# A nanobody against a Streptosporangiales PIN domain protein

The starting design is a 117-residue nanobody that sits on its target, a PIN domain-containing protein from Streptosporangiales, mainly through CDR2.

Target: MARARSKLSAGTIVLDSEGLSRWCAADQRVTAIMREAQSNDFRVVVSAVTPIEAFDARVKSDRLRWHLPRLRVEPVTEEVSLRALELLRASGLHGHKYAIDAIVAATALHSVRPVIVLTSDEDDMRKLCGKAVRLVGV

Starting nanobody: QVQLQESGGGLVEAGGSLRLSCLGSGLTNSLPKTGWFRQAPGKEREFVASIARLIGYTNYADSVKGRFTISRDNAKNTVYLQMSSLKPEDTAVYYCAGWRGRDADVWGQGTQVTVSS

Numbering runs sequentially along each chain and follows no antibody scheme. Binder Ala52, Leu54 and Ile55 gather around Glu36 on a target helix, while Ile55 and Tyr57 reach a hydrophobic patch formed by target Phe42, Pro114 and Ile116. Every structure and outcome here comes from prediction, with no assay behind it.

Each mutant is built on the current lead, initially this design, and compared with it. Substitutions are always in the binder, and the residues they contact are the target's.

## CDR2 along the target helix

Ala52Arg and Arg53Trp replace an alanine resting on target Glu36 and an arginine that only grazes it. The predicted effect is strongly negative. The model cannot place this mutant reliably, perhaps because the added bulk crowds the loop against the helix.

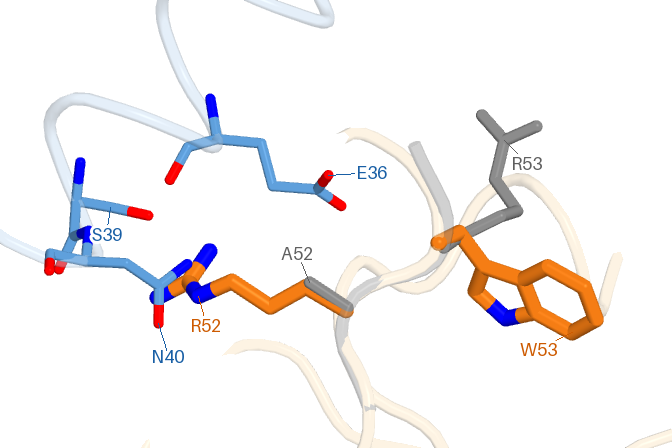
Ala52Arg and Arg53Trp overlaid on the earlier pose near Glu36, Ser39 and Asn40, with old side chains gray, new ones orange and target residues blue. Each close-up shows one of several predicted models, with close polar atoms joined by dashes; the text goes by what most predictions agree on, which may be fewer bonds.

Gly56Leu and Tyr57Leu change a glycine at the fringe of target Arg134 and a tyrosine lying on Asn40, Phe42 and Pro114. The predicted effect is neutral, and the lead stays. Leu56 leans on Arg134 and makes a backbone hydrogen bond to it, while Leu57 loses Pro114, so the changes may cancel.

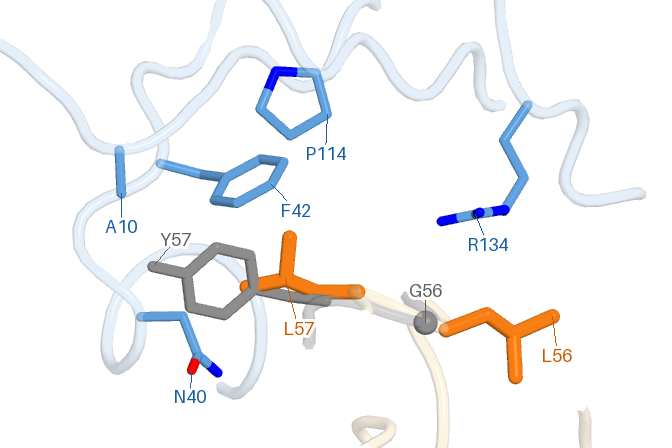
Gly56Leu and Tyr57Leu with target Asn40, Phe42, Pro114 and Arg134.

## CDR1, CDR3 and the end of the helix

Pro32Val alters a CDR1 residue that brushes target Glu36, and Gly101Trp a CDR3 residue with no stable contact. The modelled interface improves greatly, making this the current lead. Val32 meets Glu36 and Ser39, and Trp101 covers Arg35, Gln38 and Ser39. Binder Lys33, Arg100 and Arg102 also gain hydrogen bonds, so the pair probably helps by bringing both loops onto the helix.

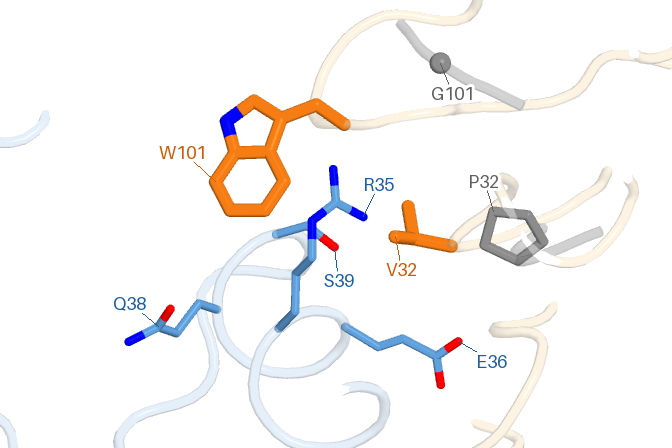
Pro32Val and Gly101Trp with target Arg35, Glu36, Gln38 and Ser39.

Tyr57Leu, at the ring touching target Phe42 and Pro114, now comes with Arg102Tyr. That arginine forms a salt bridge with Asp41, hydrogen-bonds to the Gln38 backbone and touches Ser39. The result is a large predicted loss, with no dependable binding mode. Leu57 was tolerated earlier, albeit in another setting, so suspicion falls on the missing charge.

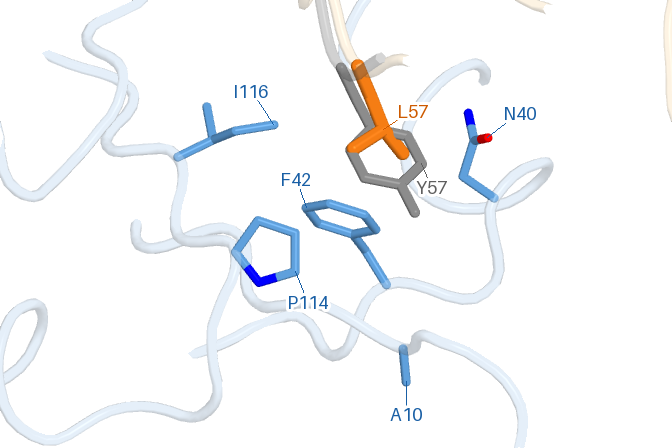
Tyr57Leu with target Asn40, Phe42, Pro114 and Ile116.

Ile55His replaces a side chain nestled against target Glu36 and Ile116, and Arg102Ser removes the partner of Asp41. The pair is computed to be highly unfavorable, and its placement is uncertain. Histidine may be too polar for the patch, and serine cannot form the salt bridge.

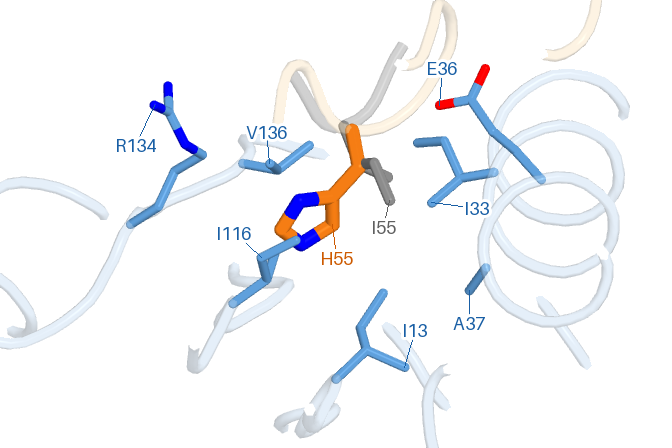
Ile55His overlaid on the earlier pose near target Ile33, Glu36, Ala37 and Ile116.

Gly56Asp sits at the edge of target Arg134, while Trp101Ile exchanges the ring covering Arg35, Gln38 and Ser39. The modelled interface deteriorates. Asp56 hardly engages Arg134 despite its charge, Ile101 makes only a backbone hydrogen bond to Ser39, and binder Arg100 loses its bond to Arg35. Isoleucine probably covers too little of the helix.

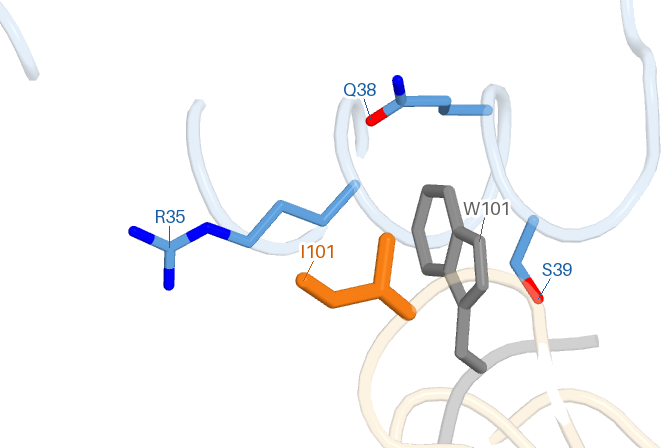
Trp101Ile with target Arg35, Gln38 and Ser39.

Ala52Ser changes the methyl group against target Glu36, and Arg102Lys the residue paired with Asp41. Together they are predicted to stabilize the complex, and both carry forward. Ser52 adds a hydrogen bond to Glu36, while Lys102 keeps the salt bridge and the bond to the Gln38 backbone. A small hydroxyl beside a carboxylate is a plausible source of the gain, though it is not tested alone.

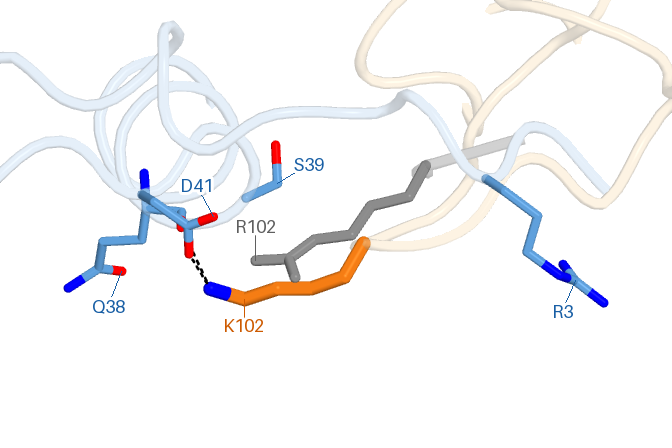
Arg102Lys with target Gln38, Ser39 and Asp41.

## Around Glu36 and the neighboring strands

Ser52Arg removes that hydroxyl from target Glu36, and Ile55Thr shortens a residue touching Ile33, Glu36, Ala37 and Ile116. The predicted effect is sharply negative. No clear docking emerges: arginine may again be too large, and threonine offers less hydrophobic surface.

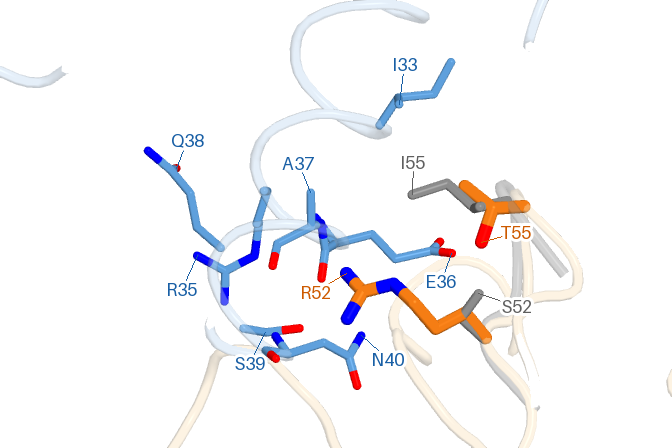
Ser52Arg and Ile55Thr overlaid on the earlier pose near target Ile33, Glu36 and Ala37.

Ser52Gly strips away the side chain bonded to target Glu36, while Tyr57Arg replaces the ring on Phe42 and Pro114. This is computed to be very unfavorable, leaving the orientation unresolved. Losing the hydrogen bond and putting charge on a nonpolar surface could both contribute.

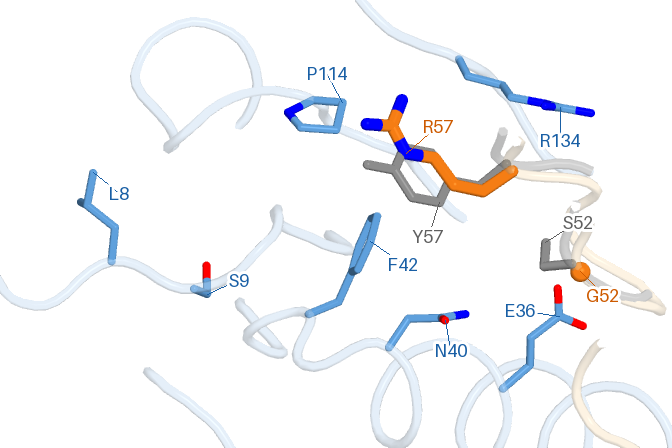
Ser52Gly and Tyr57Arg with target Glu36, Phe42 and Pro114.

Gly56Ile changes a residue skimming target Glu36 and Arg134, and Ala104Phe a CDR3 residue without a lasting contact. The modelled interface deteriorates badly. Ile56 reaches Arg134 and Phe104 finds no steady partner, while the nanobody shifts and its Trp101 leaves the helix. That departure likely outweighs the new contact.

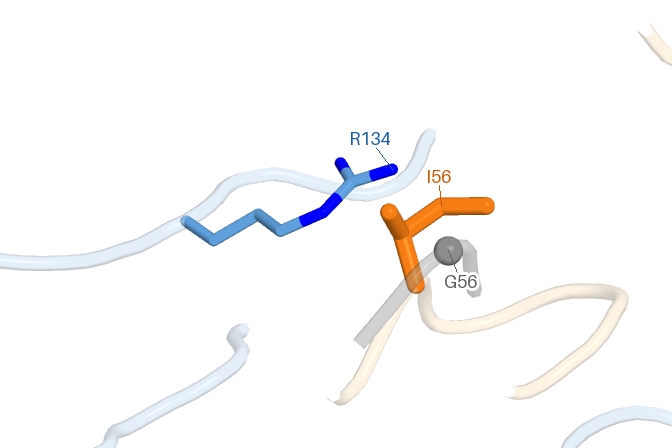
Gly56Ile with target Arg134.

Ser52Ala takes away the hydroxyl at target Glu36, and Trp101Asp the ring over Arg35, Gln38 and Ser39. A large predicted loss follows. Ala52 still touches Glu36 without the hydrogen bond, Asp101 only brushes Ser39, and binder Lys33 lets go of Asn40. A short acid seems a poor replacement for a broad ring.

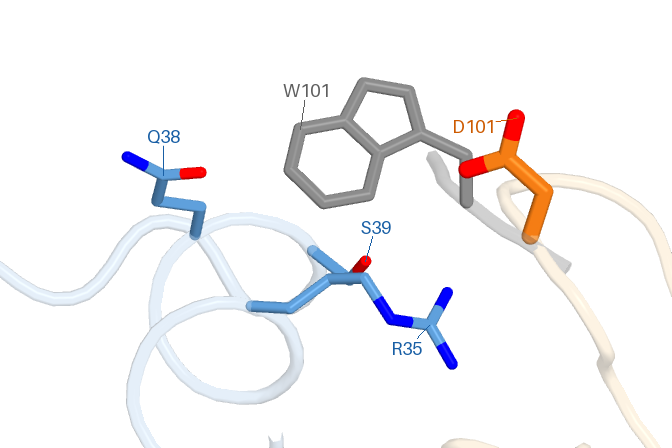
Trp101Asp with target Arg35, Gln38 and Ser39.

Leu54Val shortens the side chain lying along target Ala32, Ile33 and Glu36, and Tyr57Lys replaces the ring on Phe42 and Pro114. They are predicted to destabilize the complex severely. The model offers no trustworthy arrangement, but valine's shorter reach and lysine's charge could each weaken hydrophobic contact.

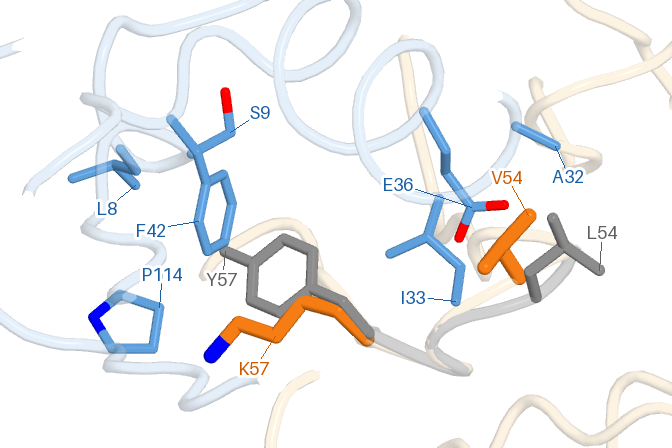
Leu54Val and Tyr57Lys overlaid on the earlier pose near target Ala32, Ile33, Phe42 and Pro114.

## Asn40, Ser39 and the hydrophobic patch

Lys33Asn changes the CDR1 residue hydrogen-bonded to target Asn40, and Ile55Met the residue against Ile33, Glu36, Ala37 and Ile116. The predicted effect is positive, and this becomes the current lead. The nanobody repositions, with Asn33 keeping the bond and Met55 trading Ile33 for Phe42. Binder Tyr57 also regains Asn40. Flexible, unbranched methionine may fit the patch better, although the credit cannot be divided.

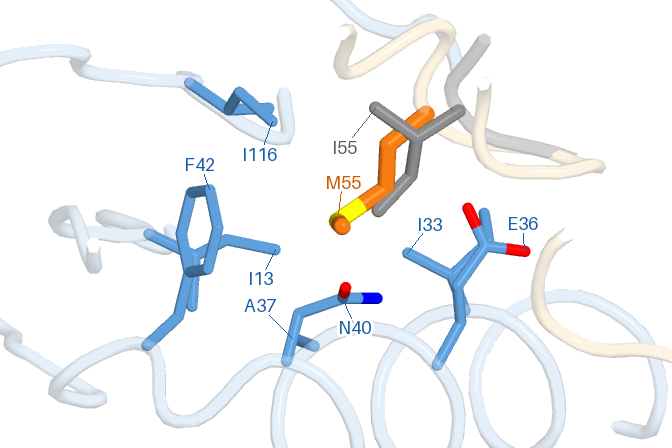
Ile55Met with target Ile33, Glu36, Ala37, Phe42 and Ile116.

Val32Thr, at the residue touching target Glu36 and Ser39, is paired with Trp101Asp, at the ring spanning Arg35, Gln38 and Ser39. The combination is computed to be unfavorable. Thr32 keeps its contacts and adds a hydrogen bond to Ser39, but Asp101 scarcely reaches the helix. The missing ring is the likelier cause.

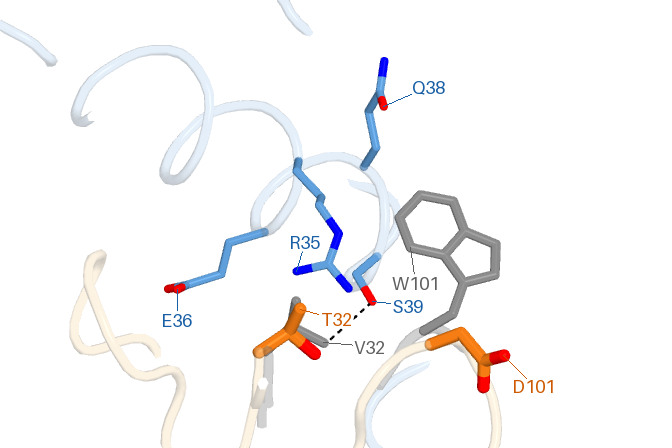
Val32Thr and Trp101Asp with target Arg35, Glu36, Gln38 and Ser39.

Tyr57Trp enlarges a residue that touches target Asn40, Phe42 and Pro114 and hydrogen-bonds to the Ser9 backbone. With it, Arg100Gly changes a residue whose backbone bonds to Arg35. The predicted loss is large. Trp57 moves toward Ile13, Ala37 and Ile116, binder Met55 loses Ala37, and Gly100 makes no stable contact. The larger ring may displace the methionine, while glycine may loosen CDR3.

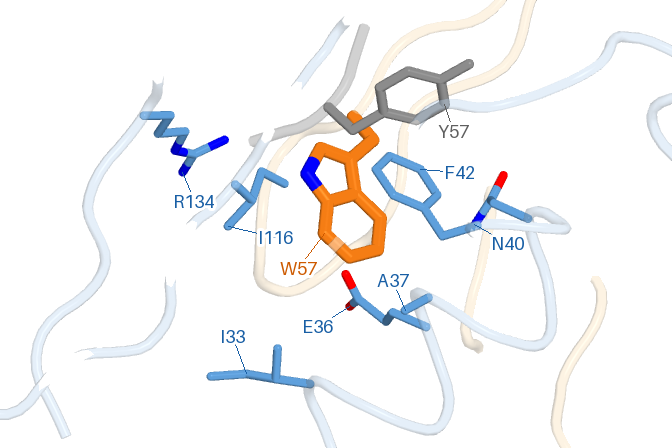
Tyr57Trp with target Ala37, Asn40, Phe42 and Ile116.

Asn33Phe replaces the hydrogen-bond partner of target Asn40, and Gly56Ala adds a methyl near Glu36 and Arg134. The modelled interface deteriorates steeply, with no well-defined placement. Phenylalanine cannot make that bond, and the loop may also prefer glycine, although leucine was once tolerated there.

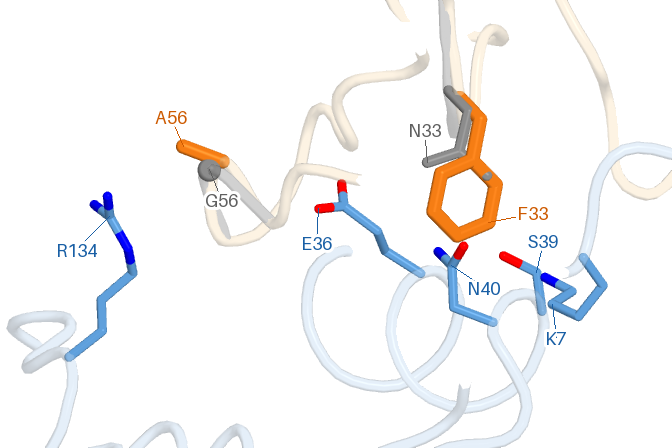
Asn33Phe and Gly56Ala overlaid on the earlier pose near target Glu36, Asn40 and Arg134.

Asn33Leu also removes the amide facing target Asn40, while Met55Leu alters the side chain on Glu36, Ala37, Phe42 and Ile116. The predicted effect is strongly negative, and the geometry is again uncertain. Lost polarity at position 33 would explain it, though leucine may also fit the patch poorly.

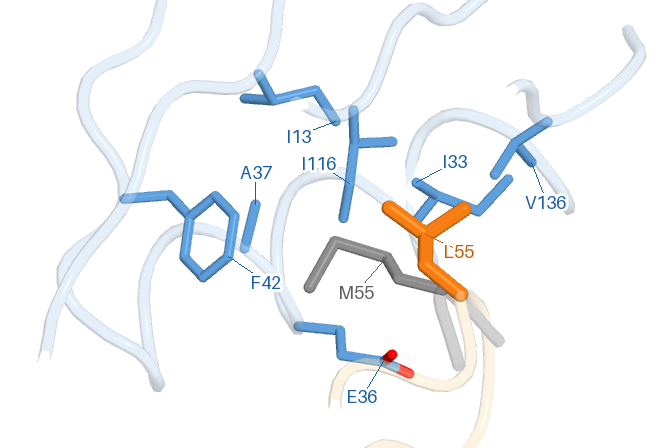
Met55Leu overlaid on the earlier pose near target Glu36, Ala37, Phe42 and Ile116.

## The whole interface

The best design carries Pro32Val, Lys33Asn, Ala52Ser, Ile55Met, Gly101Trp and Arg102Lys, and shows a large predicted gain over the start.

Final nanobody: QVQLQESGGGLVEAGGSLRLSCLGSGLTNSLVNTGWFRQAPGKEREFVASISRLMGYTNYADSVKGRFTISRDNAKNTVYLQMSSLKPEDTAVYYCAGWRWKDADVWGQGTQVTVSS

Its interface is modelled with confidence and extends to the target's N-terminal segment. There, binder framework residues Phe37, Arg45, Phe47 and Trp107 make contact, and binder Asp103 pairs with target Arg5.

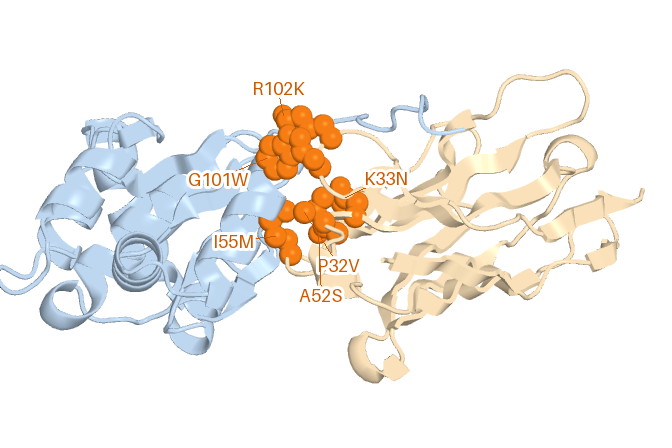
The final complex, with the target pale blue, the binder pale orange and side chains that differ from the start as orange spheres.

Because substitutions come in pairs, the preferences at individual positions are inferences. In CDR2, the predictions favor a small hydrogen-bond donor at 52, with the backbone of 53 to 55 also bonding to target Glu36. They favor Leu54 on the helix, and Met55 and Tyr57 on the hydrophobic patch. In CDR1, they favor valine at 32 and a polar partner for target Asn40 at 33. In CDR3, they favor a broad aromatic ring at 101 and a positive charge at 102 facing target Asp41.

The predictions argue against bulk at 52, polar residues at 55, charge or tryptophan at 57, hydrophobic residues at 33, smaller side chains at 101 and neutral ones at 102. No mutant that replaces Gly56 brings a predicted gain.